Q: The target is phosphopantetheine adenylyltransferase from Lachnospiraceae.

Target sequence: MSRAIYPGIFDPVTYAHLDIIRRACAMTDELIIGVLCEPEISPLFTCEERLHMMREAVKDFDRVAVLSYQKLTIDLARELGVDFIIRDLKIGIHFEAEMKHAQTNSKMDPEIETVFLANSLELGFLASGNVKNIASYGTDVSCFVPGFVNERLKAKYQIPVYP

Starting minibinder sequence: SGEEIARAAEEAMESDEGKERFKRLIRRASDRGDPRKMLLLLFAANMYAEAAGNERARESFHEILEVYQEEKRRLSQ

Structure prediction before any mutation:
């Protein structure tokens, strides 16, 4: 029985994240989604908001659990007894940094592997930071986030959405 | 394709010629009535502008955003 963790800030959850979650569920018996509660850079949404949005987004997924945490991901992974850490990999951006992070984790605990999953090409542009930036200009982003997330983004920015 | 979009977005941050070509991509997507592709192009531009991290790229993104908004208004008659 395999167990994986998918860690992130999820500020907010996007269809790119859900694509990774769906694909990870095909590879493992149990998936734990770890929401980093207090990231170094202040998020748009609170820890509680991000946790709630993620739980709603995955409510129909089987064998998926969502929790928040405030420690090194490798330490949480060790505590939970996971076999591997899932990371998403955006095309042409930050690969070297992600590889160095994975190598550091492997050195800290050789029994826990990091597995990179690539989104489909179109979803590769859907980083949470870009979603927030585009939404801040009043753009409706419901093509790329769940409808309730789009509504939460509009409420945070209080800006008219262009048609 | 996603590779073609990524390449176009990168070029748009690097030169005026690339920027003008990218604006045309948005206008073509608008003319074909494809708002999903318009938004995808905007996301690609935003991603590559942030990656470049300089004033030229920021200015290019804002010009592209303006075209997007103009075309969205036109489509929403």
């Amino acid at each position: 029985m395999s167990r994986a963790i998918y860690p992130g800030i999820f500020d907010p959850v996007t269809y790119a994240h859900l694509d990774i979650i769906r694909r990870a569920c095909a590879m493992t018996d149990e998936l734990i989604i770890g929401v980093l509660c207090e990231p170094e850079i202040s998020p748009l949404f609170t820890c509680e908001e991000r946790l709630h949005m993620m739980r709603e987004a995955v409510k129909d997924f089987d064998r998926v659990a969502v929790l928040s945490y405030q420690k090194l991901t490798i330490d949480l992974a060790r505590e939970l007894g996971v076999d591997f850490i899932i990371r998403d990999l955006k095309i042409g951006i930050h690969f070297e940094a992600e590889m160095k992070h994975a190598q550091t984790n492997s050195k800290m605990d050789p029994e826990i592997e990091t597995v990179f999953l690539a989104n489909s090409l179109e979803l590769g542009f859907l980083a949470s930071g870009n979603v927030k930036n585009i939404a801040s200009y009043g753009t409706d982003v419901s093509c790329f986030v769940p409808g309730f997330v789009n509504e939460r983004l509009k409420a945070k920015y209080q800006i008219p959405v262009y048609p | 394709s996603g590779e073609e979009i990524a390449r176009a977005a990168e070029e748009a941050m690097e030169s005026d010629e690339g920027k003008e070509r990218f604006k045309r991509l948005i206008r073509r997507a608008s003319d074909r009535g494809d708002p999903r592709k318009m938004l995808l192009l905007l996301f690609a531009a935003n991603m590559y502008a942030e990656a470049a991290g300089n004033e030229r790229a920021r200015e290019s993104f804002h010009e592209i955003l303006e075209v997007y908004q103009e075309e969205k208004r036109r489509l929403s008659q």

A: All structures and changes in binding discussed here are computed predictions, not measurements.

Q: Is the binder improved by asparagine in place of its Glu50?

A: It appears not; predicted binding hardly changes. Glu50, on helix 3, hydrogen-bonds to the target's Asn130 and Asn133, whereas the shorter asparagine only grazes Asn130. The binder's Asn46 picks up a hydrogen bond to Asn133, which may compensate. The starting design remains the parent.

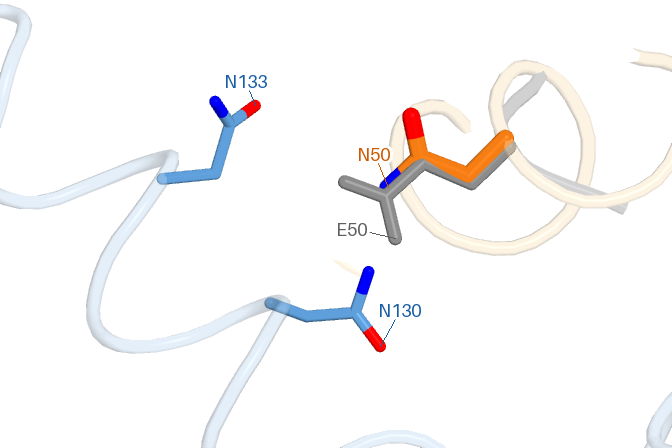
Asparagine (orange) in place of Glu50 (gray), with the target's Asn130 and Asn133 (blue). The close-ups each come from a single predicted structure, whose polar contacts are dashed; the discussion ignores those that don't recur across predictions.

Q: Should leucine in place of Phe61 go into affinity maturation?

A: No; it is predicted to undermine binding severely. From helix 4, Phe61 rests against the target's Ile134 and Tyr137. Leucine just brushes Tyr137, and the binder's His62 also loses that tyrosine. The smaller side chain probably leaves this hydrophobic patch poorly covered.

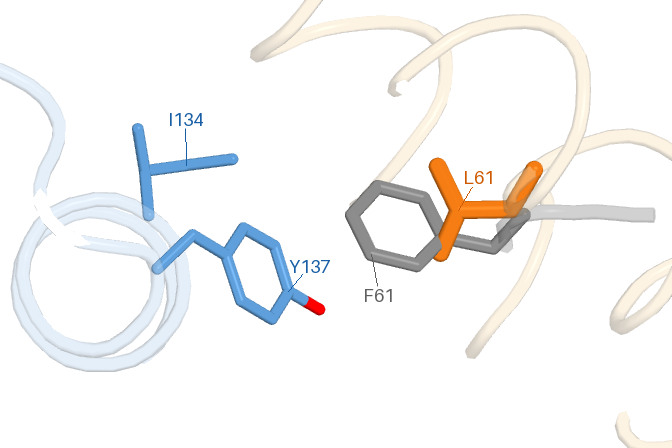
Leucine in place of Phe61, with the target's Ile134 and Tyr137.

Q: What would you expect from serine in place of Tyr68?

A: Expect weaker binding, likely. Tyr68, further along helix 4, lies against Thr139 in a target loop. Serine makes no lasting contact, presumably because it is too short, and the binder's Glu50 loses its hydrogen bond to the target's Asn133.

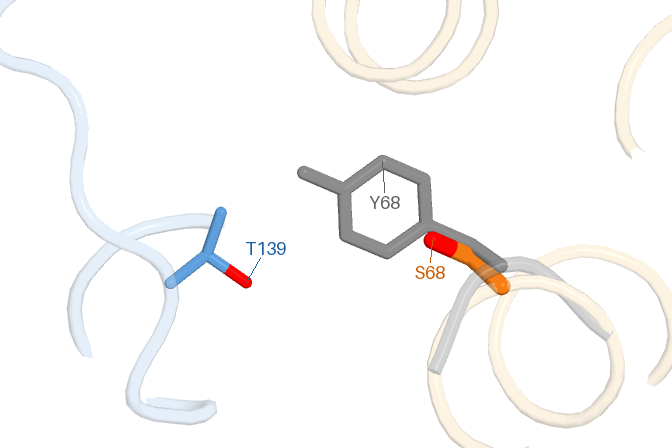
Serine in place of Tyr68, with the target's Thr139.

Q: Does glutamate in place of Ala51 improve the binder?

A: It appears so; predicted binding strengthens. Ala51, on helix 3, has no stable contact with the target, while the longer glutamate reaches the target's Gly92. That added contact may be the benefit, although the binder's Glu50 gives up its hydrogen bond to the target's Asn130. This design becomes the parent.

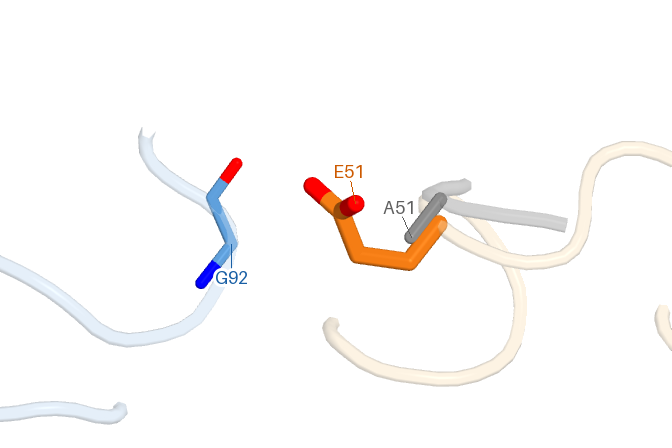
Glutamate in place of Ala51, with the target's Gly92.

Q: Is arginine in place of Gly2 worth carrying forward?

A: It is optional; modelled binding seems unaffected. Gly2, on helix 1, only skims the target's Leu121 and Phe125. Arginine lies against both and hydrogen-bonds to the Leu121 backbone. However, the binder's Phe43 loses the target's Phe125, and its Phe61 loses Ile134, so gains and losses may cancel. The parent keeps glycine.

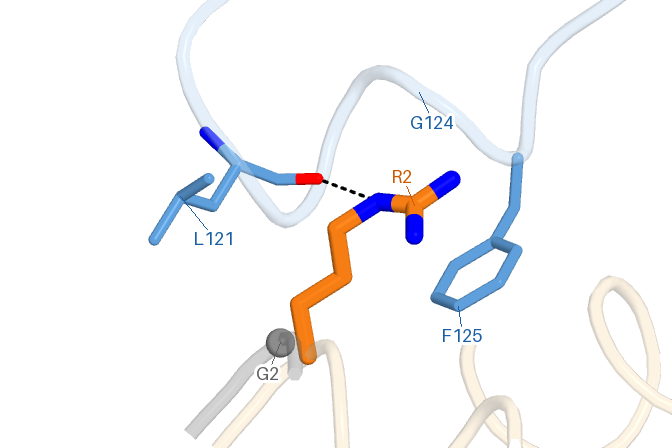
Arginine in place of Gly2, with the target's Leu121, Gly124 and Phe125.

Q: What would happen with serine in place of Ile5?

A: Expect much weaker binding. Ile5 gives helix 1 a hydrophobic contact with the target's Phe125, which small, polar serine does not maintain. The binder's Ala6 also leaves that ring, and its Arg36 loses a salt bridge to the target's Glu122 and contact with Cys143. Ile5 may therefore help seat this whole side of the binder.

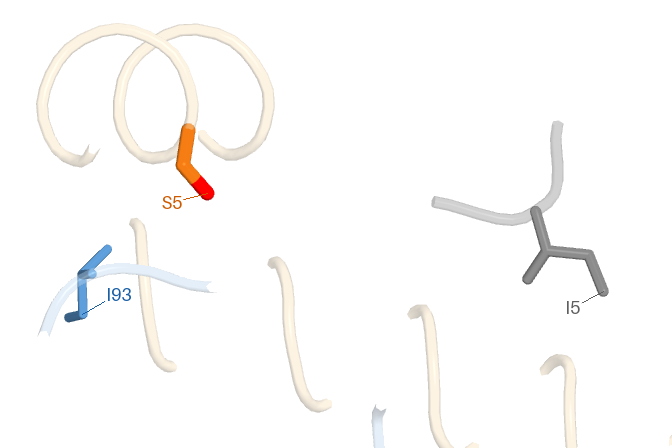
Serine in place of Ile5, with the old binder laid onto the new pose and the target's Ile93 drawn.

Q: Is the binder better with methionine in place of Arg36?

A: It appears not; predicted binding worsens sharply. Arg36, on helix 3, pairs with the target's Glu122 and leans on Cys143 and Phe144. Methionine preserves the contacts with those loop residues but cannot form the salt bridge, which points to the positive charge as the important feature.

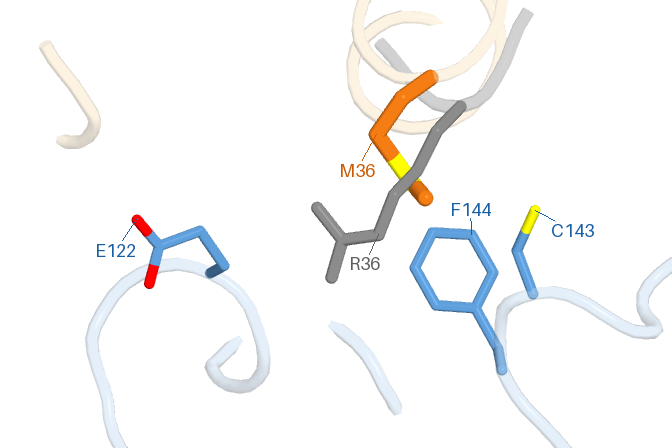
Methionine in place of Arg36, with the target's Glu122, Cys143 and Phe144.

Q: Should tyrosine in place of Asn46 go into affinity maturation?

A: No; it seems to weaken modelled binding greatly. In the parent, Asn46 on helix 3 hydrogen-bonds to the target's Asn130 and sits against Asn133 and Ile134. Tyrosine touches all of them, but its hydrogen bond goes to Asn133 instead. The ring may be too bulky for a spot so close to the target's helix.

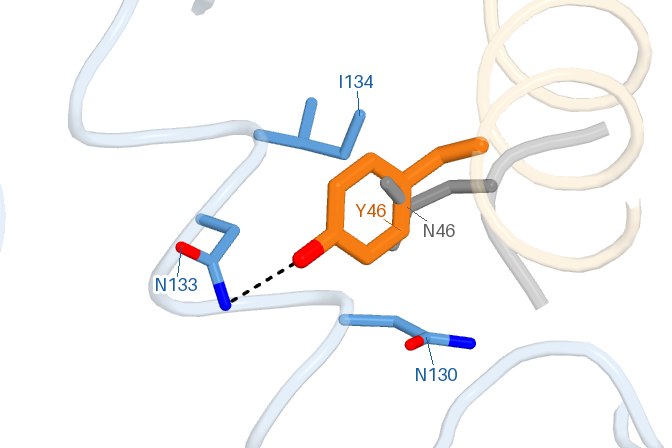
Tyrosine in place of Asn46, with the target's Asn130, Asn133 and Ile134.

Q: What would you expect from glutamine in place of Asn46?

A: Much weaker binding is likely. Glutamine retains the hydrogen bond to the target's Asn130 and touches Asn130, Asn133 and Ile134, so the contacts alone do not explain the drop. Since tyrosine and glutamine are both larger than asparagine, a tight limit on size is a reasonable inference.

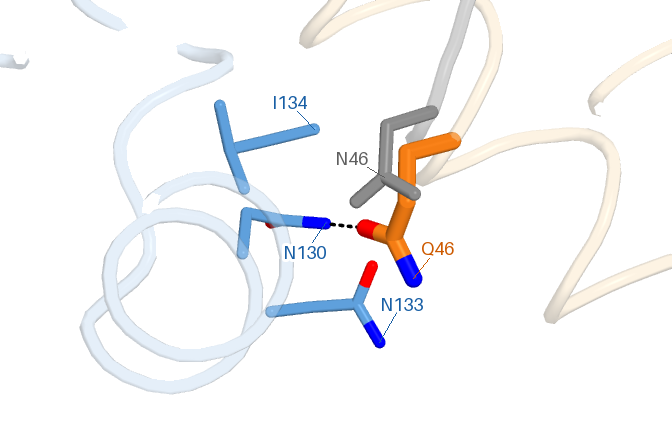
Glutamine in place of Asn46, with the target's Asn130, Asn133 and Ile134.

Q: Is the binder improved by tyrosine in place of Met47?

A: It appears so; binding is predicted to be stronger. In the parent, Met47 on helix 3 contacts the target's Ile91 and Phe125. Tyrosine keeps Phe125 and exchanges Ile91 for Asn130. A flat, rigid ring may fit this helical surface better than a flexible chain does. This design, which also carries Glu51, becomes the parent.

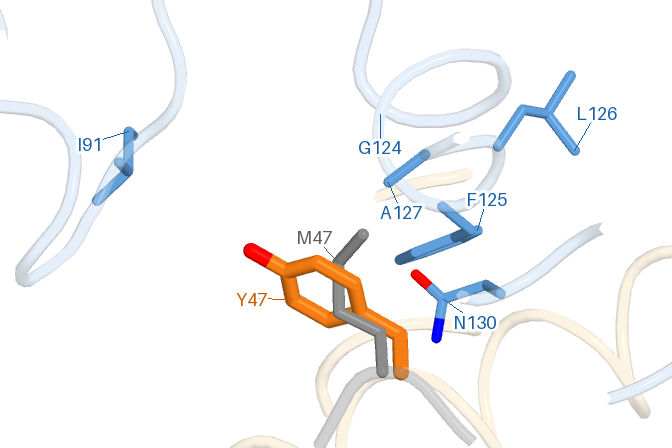
Tyrosine in place of Met47, with the target's Ile91, Gly124, Phe125, Leu126, Ala127 and Asn130.

Q: Does methionine in place of Phe61 belong in affinity maturation?

A: No; the predicted loss of binding is large. Methionine only grazes the target's Ile134 and Tyr137, where phenylalanine sits firmly. Elsewhere, the binder's Ile5 and Leu40 lose the target's Phe125, though its Tyr48 gains it. As with leucine, hydrophobicity without the ring's shape seems insufficient.

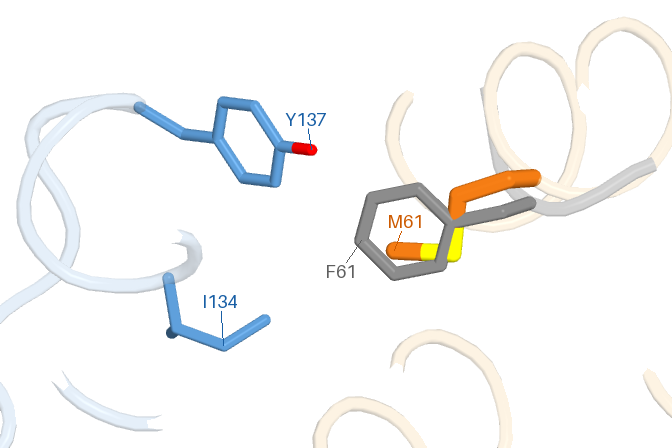
Methionine in place of Phe61, with the target's Ile134 and Tyr137.

Q: How would tyrosine in place of Phe61 fare?

A: Expect far weaker binding. Tyrosine hydrogen-bonds to the target's Tyr137 but loses phenylalanine's close fit against Ile134 and Tyr137. The binder's Tyr68 also comes away from the target's Thr139. The added hydroxyl probably displaces the ring, and new hydrogen bonds from the binder's Asn46 and Glu50 do not make up the difference.

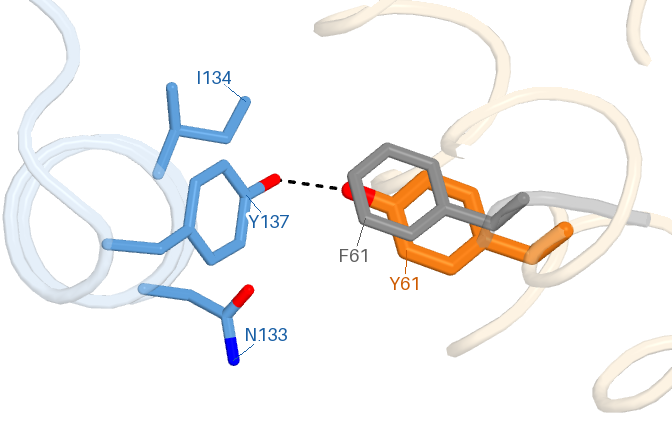
Tyrosine in place of Phe61, with the target's Asn133, Ile134 and Tyr137.

Q: Does glutamate in place of Arg56 improve the binder?

A: It appears not; predicted binding stays about level. Neither side chain at this helix 4 position makes sustained contact with the target, which is probably why even a reversal of charge matters so little. The parent keeps arginine.

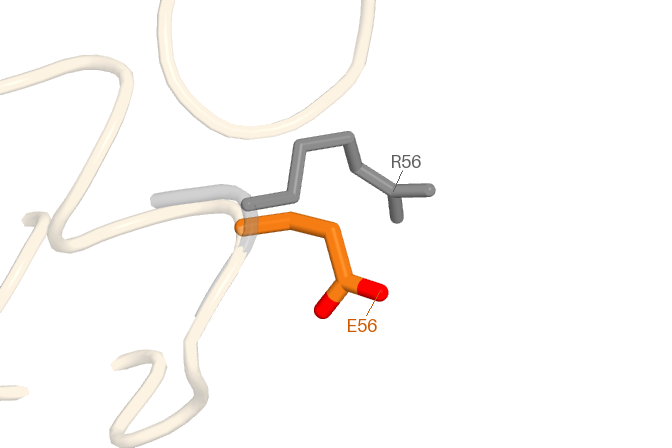
Glutamate in place of Arg56, with no target residue near enough to be drawn.

Q: Should methionine in place of Gly2 be carried forward?

A: No; it seems to undermine predicted binding. Methionine settles against the target's Leu121, Glu122 and Phe125, far beyond glycine's faint touch, but the binder's Ile5, Ala6 and Leu40 all lose Phe125. As with arginine, a long side chain here appears to win its contacts at the expense of existing ones.

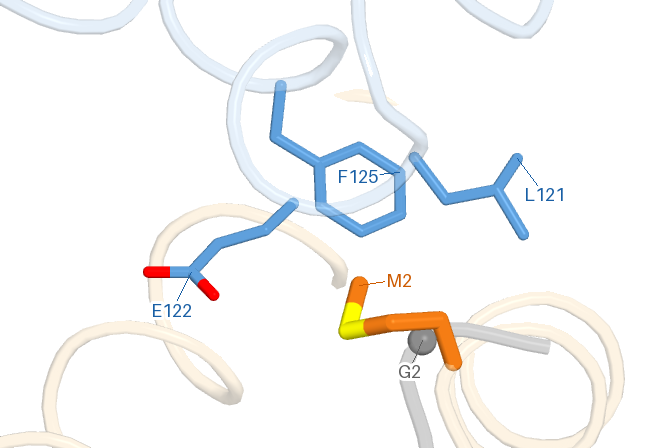
Methionine in place of Gly2, with the target's Leu121, Glu122 and Phe125.

Q: What would you expect from valine in place of Leu39?

A: Weaker binding, probably. Leu39, on helix 3, rests on the target's Phe144. Valine keeps that contact and adds Thr139, so the contacts offer no clear explanation. Valine is shorter and generally less favorable in a helix, and either property could contribute.

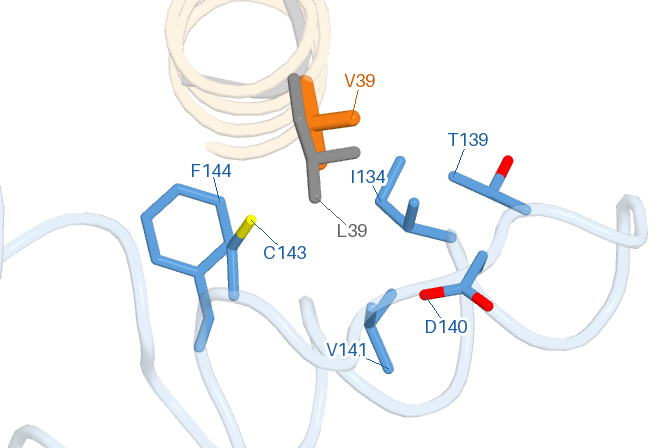
Valine in place of Leu39, with the target's Ile134, Thr139, Asp140, Val141, Cys143 and Phe144.

Q: Is the binder improved by leucine in place of Phe43?

A: It appears not; modelled binding worsens. Phe43, on helix 3, nestles among the target's Phe125, Leu126, Asn130, Val131, Ile134, Val141 and Phe144. Leucine gains a backbone hydrogen bond to Asn130 but no longer reaches Phe125, Leu126 or Val141. The binder's Ile5 and Ala6 also lose Phe125. The smaller side chain probably underfills this largely hydrophobic pocket.

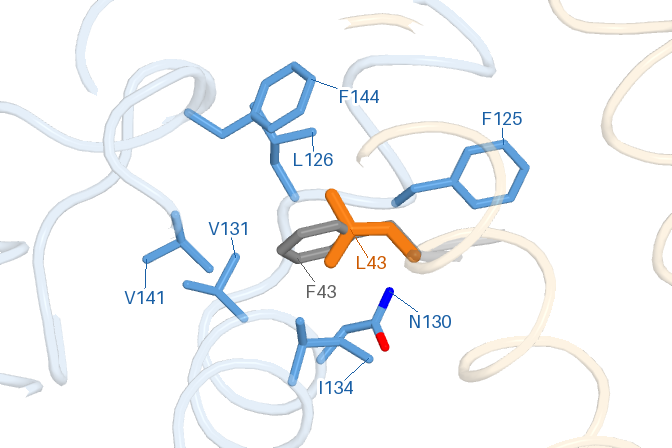
Leucine in place of Phe43, with the target's Phe125, Leu126, Asn130, Val131, Ile134, Val141 and Phe144.

Q: Should glutamate in place of Phe61 go into affinity maturation?

A: No; binding is predicted to fall steeply. Glutamate hydrogen-bonds to the target's Tyr137 but gives up the nonpolar contact with Ile134 and Tyr137. Leucine, methionine, tyrosine and glutamate all lose that snug fit, suggesting that this patch needs phenylalanine's particular shape and that a hydrogen bond cannot replace it.

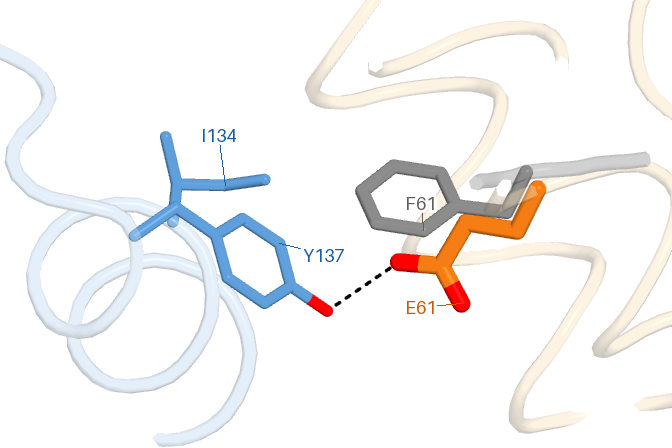
Glutamate in place of Phe61, with the target's Ile134 and Tyr137.

Q: Which design comes out best overall?

A: It is the one with tyrosine in place of Met47 and glutamate in place of Ala51. Its predicted binding is far better than that of the starting design, and its interface is modelled with confidence. Glu51 has no steady contact with the target's Gly92 in this final model, so the reason that mutation helps remains uncertain.

Final sequence: SGEEIARAAEEAMESDEGKERFKRLIRRASDRGDPRKMLLLLFAANYYAEEAGNERARESFHEILEVYQEEKRRLSQ

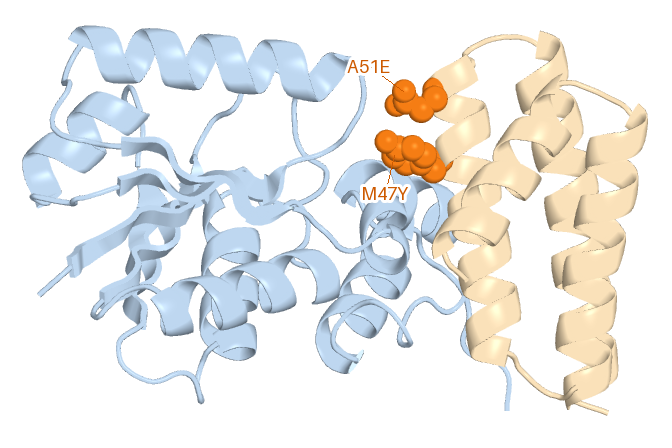
The whole final complex, with the target in pale blue, the binder in pale orange and the side chains that differ from the start as orange spheres.

Q: What does this target want from a binder?

A: The predictions favor a hydrophobic center with well-fitted polar contacts around it. On the binder, that means phenylalanine at 43 to fill the pocket between the target's Phe125, Ile134 and Phe144, and phenylalanine at 61 against Ile134 and Tyr137. The binder's Ile5 and Tyr47 cover the target's Phe125, while its Leu39 meets Phe144 and its Tyr68 reaches Thr139.

Among polar residues, the predictions favor a positive charge at binder position 36 for the target's Glu122, a compact asparagine at 46 for Asn130, and glutamate over alanine at 51. Positions 50 and 56 tolerate the mutations tried.

They argue against shrinking the hydrophobic side chains at 5, 39, 43 and 68, removing the charge at 36, enlarging Asn46 or replacing Phe61. Long side chains at position 2 bring no predicted gain, and an added contact or hydrogen bond seems of little use when it disturbs the packing already there.